Designing a minibinder against Halomonas arsenate reductase ArsC

The target was arsenate reductase ArsC from an unclassified Halomonas, possibly one domain of it: MSHFFMPTKKKVLFLCSANSARSLMGEAILRHLSADQFEVFSAGKEPDRPQALALQALEAHGVNTSGLASKSIEALEEHYFDTVFILCEKALQACRHWKGGCGHLLYWDISDPRLHGQLDAYEHTFNDIYQRLSLWLLIEARDNIRR

The starting minibinder was: MFTKEEKKIIKFFQKLLKKHFGNKPPSDEELIEFLLKNAYSELSDEEMKKEKKEIIKEVIKKYKELQ

Predicted structure:
């Protein structure tokens, strides 16, 4: 089938301030659960580097971490996204004006695992994001089928 | 009929319901509220909220058919 007749994948962006834990986890988990339906990205306002404990938590759950990198929101500001997940309050305040470039802007107040510094905090953050994405997918996959 | 990917998510969903609601089966309204809150947080757009509620009702119906 040619590109002209195939629906394109929906684009999803995960945002947090540093793009080092929460938003990387969101990107990795959604890609793991539904790469065939979504093209998945993450970014941050002040990007840092991927946190080793975040990568460890993902790998402990069988989630692929290849290619995960912290990147600036500025590289993506001109792109359209069908859904943007804002994963922390700081990112919410910095990115409110993005509405002109996305279909849905959703806020999930996810605990920052870096504040506690231990693997169990990253496991908690992983489980929270995984739960929310699983439920979001259950609903969004059904919505896509309705047509 | 749920796809293969949806079936994996359904197994996880069953786990979440047991963890959150225990041995008392939730009402449909409790399920709708749980899904809206966890998947979409707080929706301010009433038309979108109503649209997602209708999709969630279909999900609940299909889920109950699997039991």
């Amino acid at each position: 089938m040619s590109h002209f007749f195939m629906p394109t994948k929906k684009k999803v962006l995960f945002l947090c301030s540093a793009n080092s834990a929460r938003s990387l986890m969101g990107e990795a988990i959604l890609r793991h659960l539904s790469a065939d339906q979504f093209e998945v990205f993450s970014a941050g306002k002040e990007p840092d580097r991927p946190q080793a404990l975040a990568l460890q938590a993902l790998e402990a759950h069988g989630v692929n971490t290849s290619g995960l990198a912290s990147k600036s929101i500025e590289a993506l500001e001109e792109h359209y996204f069908d859904t943007v997940f804002i994963l922390c309050e700081k990112a919410l305040q910095a990115c409110r004006h993005w509405k002109g470039g996305c279909g849905h802007l959703l806020y999930w107040d996810i605990s920052d695992p870096r504040l506690h510094g231990q693997l169990d905090a990253y496991e908690h953050t992983f489980n929270d994001i995984y739960q929310r994405l699983s439920l979001w997918l259950l609903i969004e996959a059904r919505d896509n089928i309705r047509r | 009929m749920f796809t293969k990917e949806e079936k994996k998510i359904i197994k996880f969903f069953q786990k979440l319901l047991k963890k959150h609601f225990g041995n008392k089966p939730p009402s449909d309204e409790e399920l709708i509220e749980f899904l809206l809150k966890n998947a979409y947080s707080e929706l301010s757009d009433e038309e979108m909220k109503k649209e997602k509620k209708e999709i969630i009702k279909e999900v609940i119906k299909k889920y109950k058919e699997l039991q």

Every structure described here, and every gain, loss or lack of change, was estimated by computation rather than measured.

Design 1. F34H and N38Q, made in the starting binder, were predicted to destabilize the complex severely. In the binder's second helix, Phe34 and Asn38 had both rested against target Leu135, and Asn38 had hydrogen-bonded to target Gln131. The variant could not be placed reliably, so its contacts were unknown. A more polar ring may have covered the leucine poorly, or the longer amide may not have fitted.

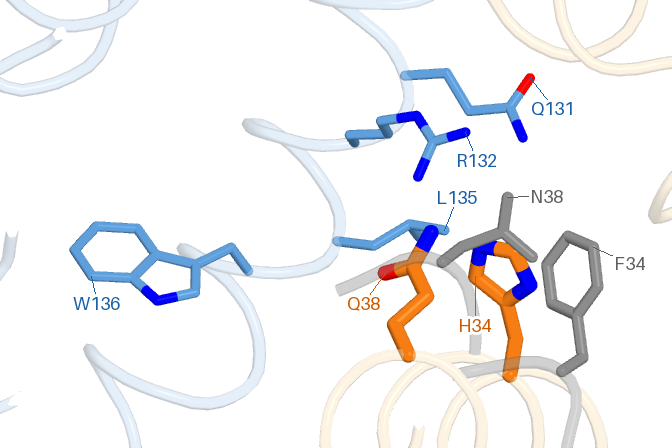
N38Q and F34H laid onto the earlier pose near target Gln131, Arg132, Leu135 and Trp136, with old side chains gray, new ones orange and target residues blue. These views use one predicted model apiece and draw its polar contacts as dashes; the text goes by what most predictions agree on, which may be fewer bonds.

Design 2. With Y40S and S41L, the binder was much less likely to bind, by the model. Its Tyr40, ending the second helix, had touched target Leu106, Trp136 and Ile139 and hydrogen-bonded to Glu140. Its Ser41, in the following loop, had bonded to the backbone of target Tyr107. No dependable pose emerged, plausibly because serine cannot fill a tyrosine's space and leucine has no hydroxyl to offer.

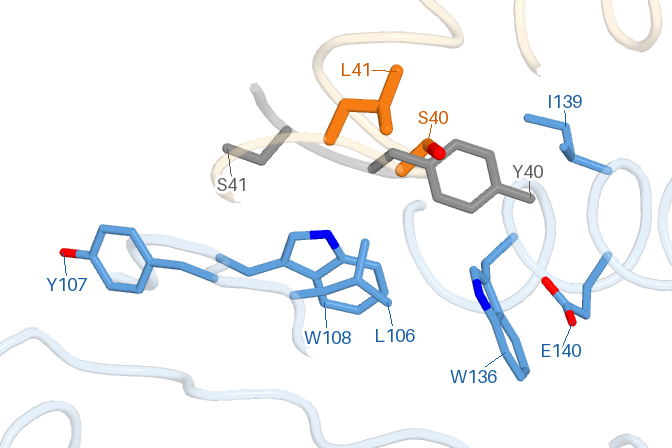
Y40S and S41L with target Leu106, Tyr107, Trp108, Trp136, Ile139 and Glu140.

Design 3. The pair F2L and S41I was expected to reduce affinity sharply. Near the binder's N-terminus, Leu2 reached target Ile145, whereas Phe2 had only grazed Leu138 and Arg142. Binder Ile41 exchanged the serine's hydrogen bond for contact with target Trp108 and Arg132. Elsewhere, binder Ile10 and Leu35 lost their hold on target Leu138 and Ile139, suggesting that the new contacts came at the expense of central packing.

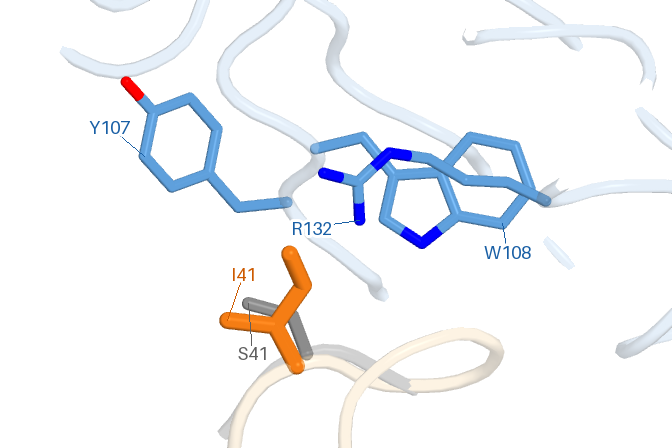
S41I beside target Tyr107, Trp108 and Arg132.

Design 4. Combining I10E, F13K and K37E made the modelled interaction far weaker. In the binder's first helix, Ile10 and Phe13 had covered target Leu138, with Phe13 also reaching Leu135, while binder Lys37 had merely brushed target Arg132. The new placement was uncertain. Charged groups are costly to bury against leucines, which made the first two edits the likelier causes.

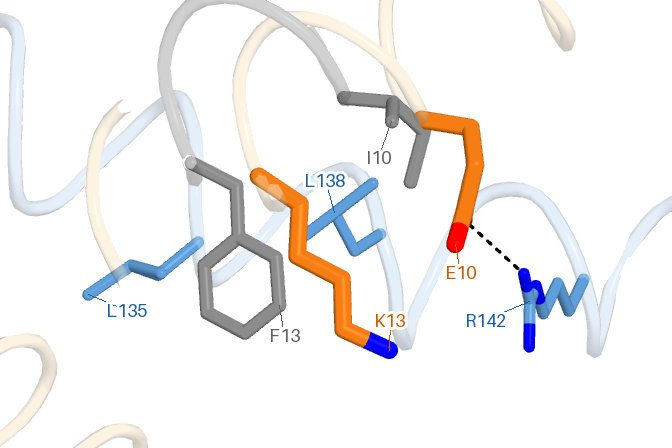
F13K and I10E with target Leu135, Leu138 and Arg142.

Design 5. A binder carrying F2Y and N38T was predicted to bind much worse. Its Phe2 had been peripheral, but its Asn38 had engaged both Gln131 and Leu135 of the target. Again, replacing that asparagine coincided with an unreliable pose. Threonine branches close to the backbone and favors helices weakly, so it may have suited this site poorly.

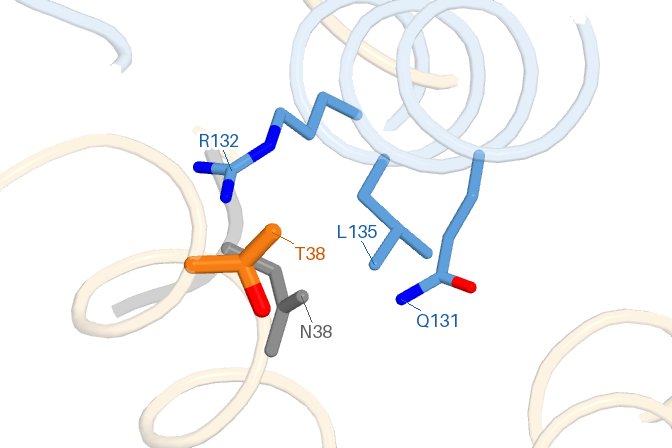
N38T laid onto the earlier pose near target Gln131, Arg132 and Leu135.

Design 6. F13Y, F34Y and E54N together were predicted to destabilize the complex greatly. Binder Tyr34 kept its contact with target Leu135 and added a hydrogen bond to Gln131, while position 54, in the third helix, gave up only a faint contact with target Arg146. However, binder Tyr13 retained target Leu138 without Leu135, and binder Glu6 lost its salt bridge to target Arg142. The extra hydroxyl at position 13 may have unsettled the first helix.

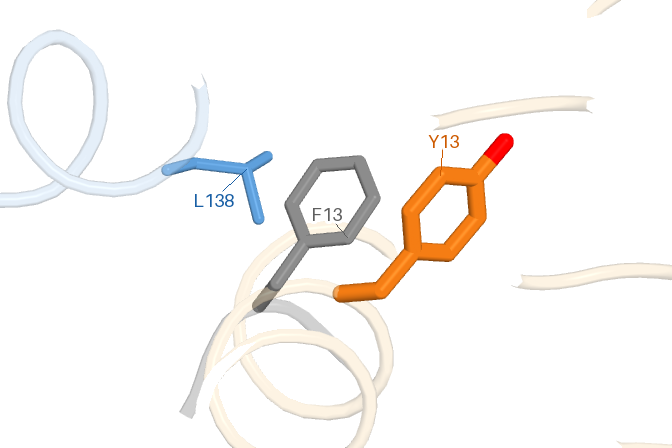
F13Y near target Leu138, with the old binder laid onto the new pose.

Design 7. For Y40M with K52R, the expected result was a large reduction in affinity. Binder Met40 only skimmed target Tyr107 and Trp108, abandoning the tyrosine's packing and hydrogen bond. In the third helix, Lys52 had formed salt bridges with target Glu140 and Asp143, but Arg52 made neither. Preserving hydrophobicity at one site and charge at the other apparently did not preserve the geometry.

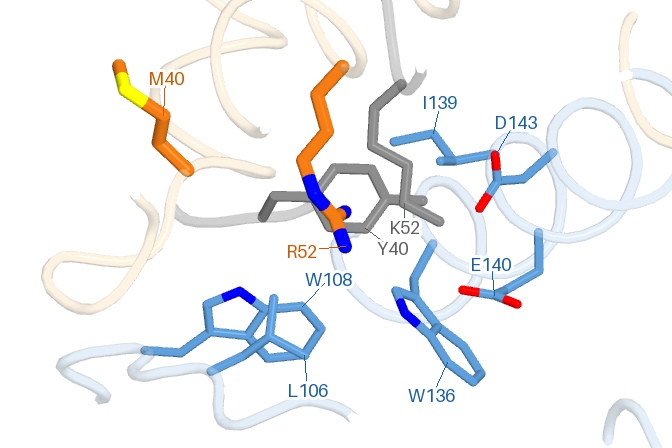
Y40M and K52R with target Leu106, Trp108, Trp136, Ile139, Glu140 and Asp143.

Design 8. I9R and F12I were predicted to stabilize the complex, and this became the best design so far. In the first helix, Arg9 kept the isoleucine's contacts with target Leu137 and Leu138, dropped Ser134 and added a salt bridge to Asp143. Arginine can lay its hydrocarbon stem on a nonpolar patch while its charged tip stays exposed. The smaller binder Ile12 still met target Tyr130 and Ser134, though no longer Gln131. Either edit could have supplied the gain.

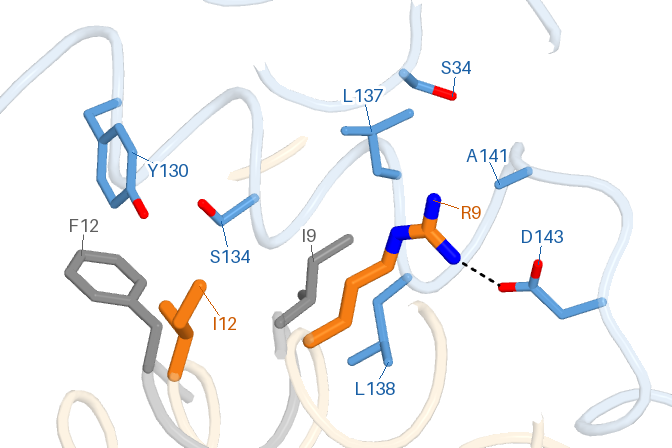
I9R and F12I with target Tyr130, Ser134, Leu137, Leu138 and Asp143.

Design 9. When K37F and L43D were added to design 8, the modelled interaction got stronger, and both were carried forward. Binder position 37 had no lasting target contact before or after, and the loop residue Asp43 gave up the leucine's contacts with target Leu92 and Tyr107. Meanwhile, binder Tyr40 gained a backbone hydrogen bond to target Trp108, and binder Lys52 a salt bridge to target Asp143. The benefit may therefore have been indirect.

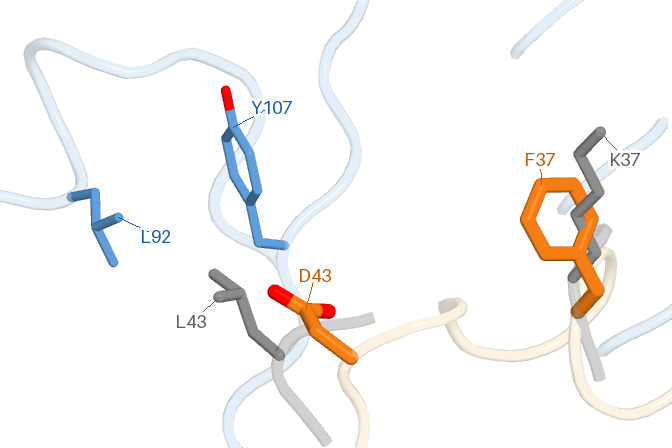
L43D and K37F, shown with target Leu92 and Tyr107.

Design 10. N38L and S44E left the binder far less likely to bind, by the model, than design 9. Its Asn38 had lain against target Leu135, and its loop residue Ser44 had lightly touched target Leu106. The variant found no trustworthy pose. Since Asn38 had already lost its hydrogen bond to target Gln131 in design 8, its compact, polar shape may have mattered more than that bond.

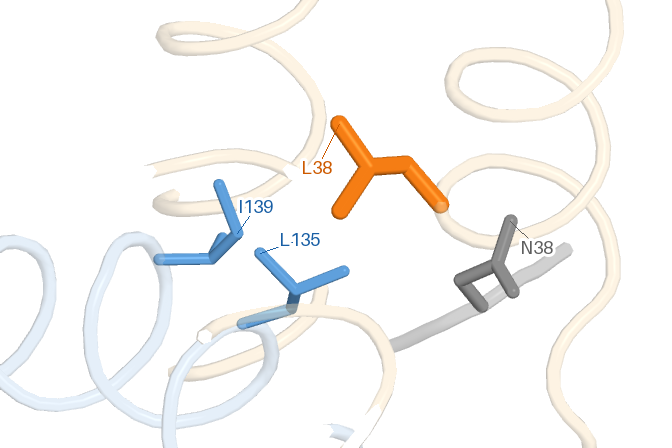
N38L laid onto the earlier pose near target Leu135 and Ile139.

Design 11. R9I and I12F, which restored two starting residues, were predicted to bind much worse than the best design so far. Binder position 9 touched target Ser134, Leu137 and Leu138 both before and after, and position 12 likewise kept Tyr130, Gln131 and Ser134. These contacts did not explain the drop, but the result agreed with design 8 in favoring the arginine and isoleucine pair.

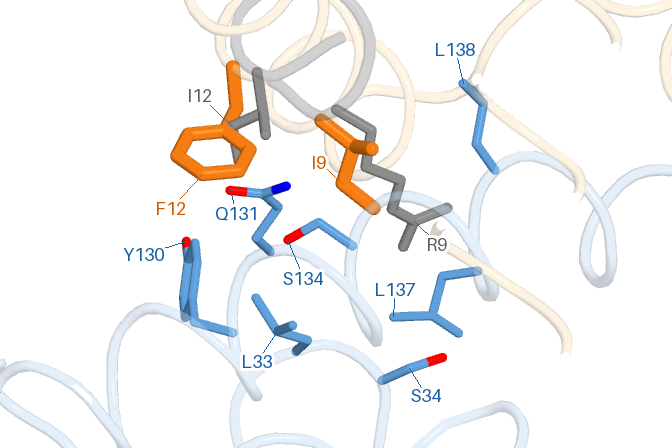
R9I and I12F with target Tyr130, Gln131, Ser134, Leu137 and Leu138.

Design 12. A steep fall in affinity was expected from K52E and K62Y. Binder Glu52 lost the lysine's salt bridges to target Glu140 and Asp143 and was left just grazing His104. Binder Tyr62 made no stable contact, whereas Lys62 had sat against the similarly charged target Arg142. Placing an acid opposite two acids was the more probable source of the loss.

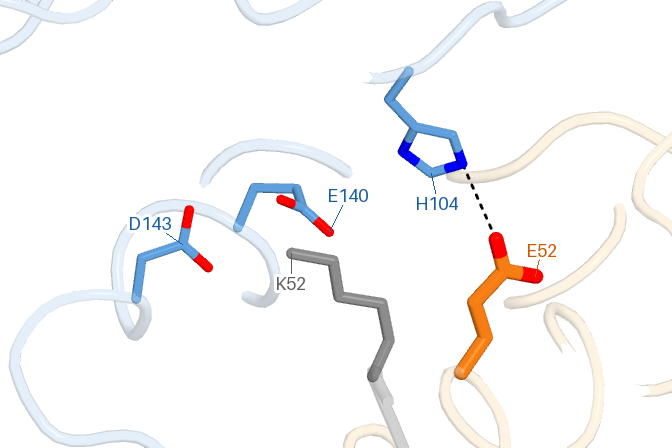
K52E with target His104, Glu140 and Asp143.

Design 13. With I10M and F13I, the modelled interaction became much weaker. Binder Met10 still touched target Leu138, and binder Ile13 still touched Leu135 and Leu138, so the contacts gave no clear reason. A flexible methionine, or an isoleucine in place of a broad ring, may have fitted the same neighbors less closely.

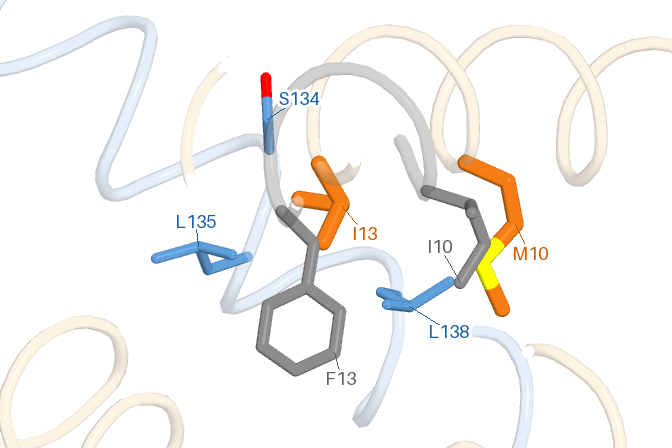
F13I and I10M beside target Ser134, Leu135 and Leu138.

Design 14. I10L, S41G and E54A were expected to enhance affinity over design 9, and all three entered the best design so far. Binder Leu10 stayed on target Leu138, Gly41 lightly touched target Tyr107 and Trp108, and position 54 remained off the interface. Binder Leu35 gained contact with target Ile139, and the backbone bond to target Trp108 passed from binder Tyr40 to Ala39. Leucine and alanine favor helices, and glycine eases tight turns, so any of the three could have helped.

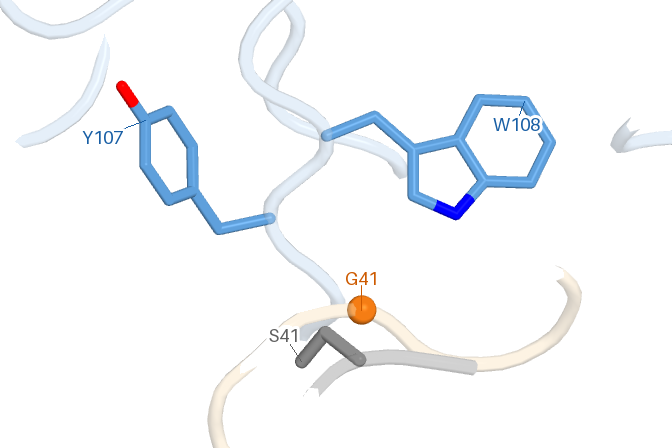
S41G beside target Tyr107 and Trp108.

Design 15. P25K, I56A and K62A were predicted to leave binding about unchanged, so design 14 was kept. Binder position 25 lay in a loop that made no steady target contact there. In the third helix, Ala56 nearly lost the isoleucine's contact with target Ile139, and Ala62 lost touch with target Arg142. Relief of the repulsion between Lys62 and that arginine, or a new salt bridge from binder Glu58 to target Arg146, may have offset the lost packing.

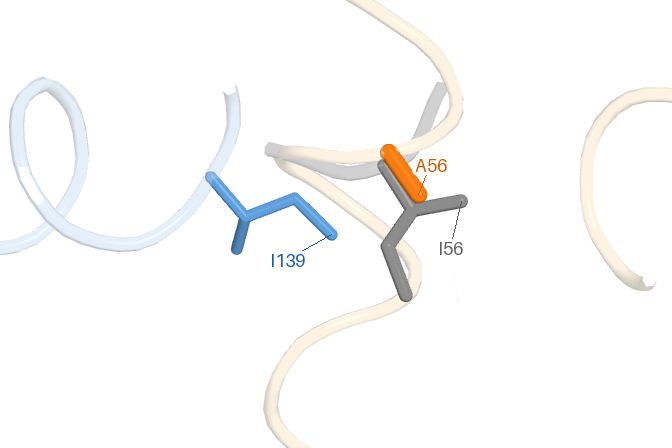
I56A beside target Ile139.

Design 16. The variant with K8L, R9I and L10I was predicted to bind worse than design 14. Binder position 8 lost a marginal contact with target Tyr130, while positions 9 and 10 kept the same partners around target Leu138. The contacts explained little, although removing the binder's Arg9 again accompanied a decline.

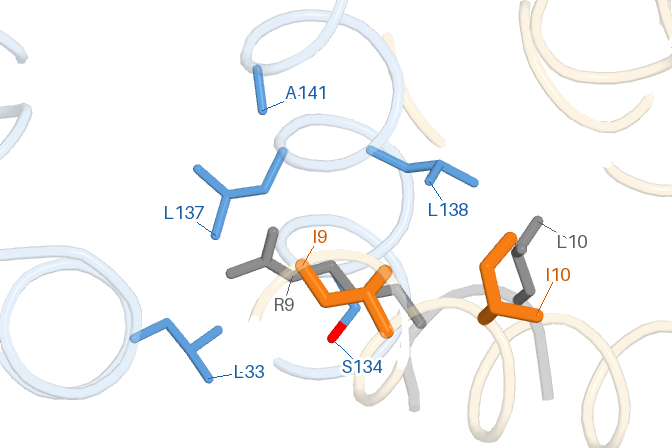
R9I and L10I with target Ser134, Leu137 and Leu138.

Design 17. E6Q and A39Q were predicted to destabilize the complex strongly. Binder Gln6 traded the salt bridge with target Arg142 for a hydrogen bond to the backbone of Asp143. Binder Gln39 kept the alanine's contacts and added bonds to the backbones of target Arg132 and Trp136. Yet binder Phe13, Leu35 and Asn38 lost contact with target Leu138, Ile139 and Leu135, respectively. The larger residue at position 39 may have wedged the surfaces apart.

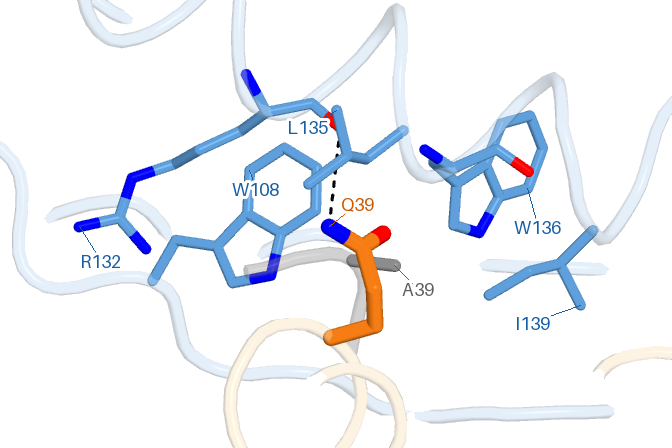
A39Q with target Trp108, Arg132, Leu135, Trp136 and Ile139.

Design 14 was the best overall and was predicted to bind far better than the start, with a confidently modelled interface. It carried I9R, I10L, F12I, K37F, S41G, L43D and E54A: MFTKEEKKRLKIFQKLLKKHFGNKPPSDEELIEFLLFNAYGEDSDEEMKKEKKAIIKEVIKKYKELQ

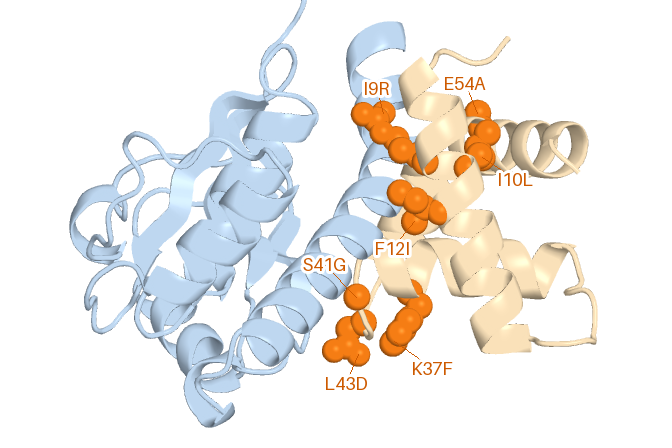
The final complex, with the target pale blue, the binder pale orange and side chains that differ from the start as orange spheres.

The predictions favored close nonpolar coverage of the target helix bearing Leu135, Trp136, Leu138 and Ile139. The binder supplied it with Leu10, Phe13, Leu16, Leu35, Ile55 and Val59. Arg9 and Ile12 were favored as a pair alongside this patch, although the arginine's salt bridge did not persist. Around the end of the second helix, the preferred residues were a compact Asn38, a small Ala39, a tiny Gly41 and Tyr40, whose ring covered the target while it hydrogen-bonded to Glu140. Complementary charges bordered this core, with binder Lys52 facing target Glu140 and Asp143, and binder Glu6 and Glu58 facing target Arg142.

Because edits always came in groups, the preference at any single position remained an inference. With that caution, the predictions argued against charges at binder positions 10 and 13, replacing Phe13, Asn38, Tyr40 or Lys52, and adding bulk at 39 or 41. They also disfavored extra hydrogen bonds or edge contacts that came at the cost of the central nonpolar fit.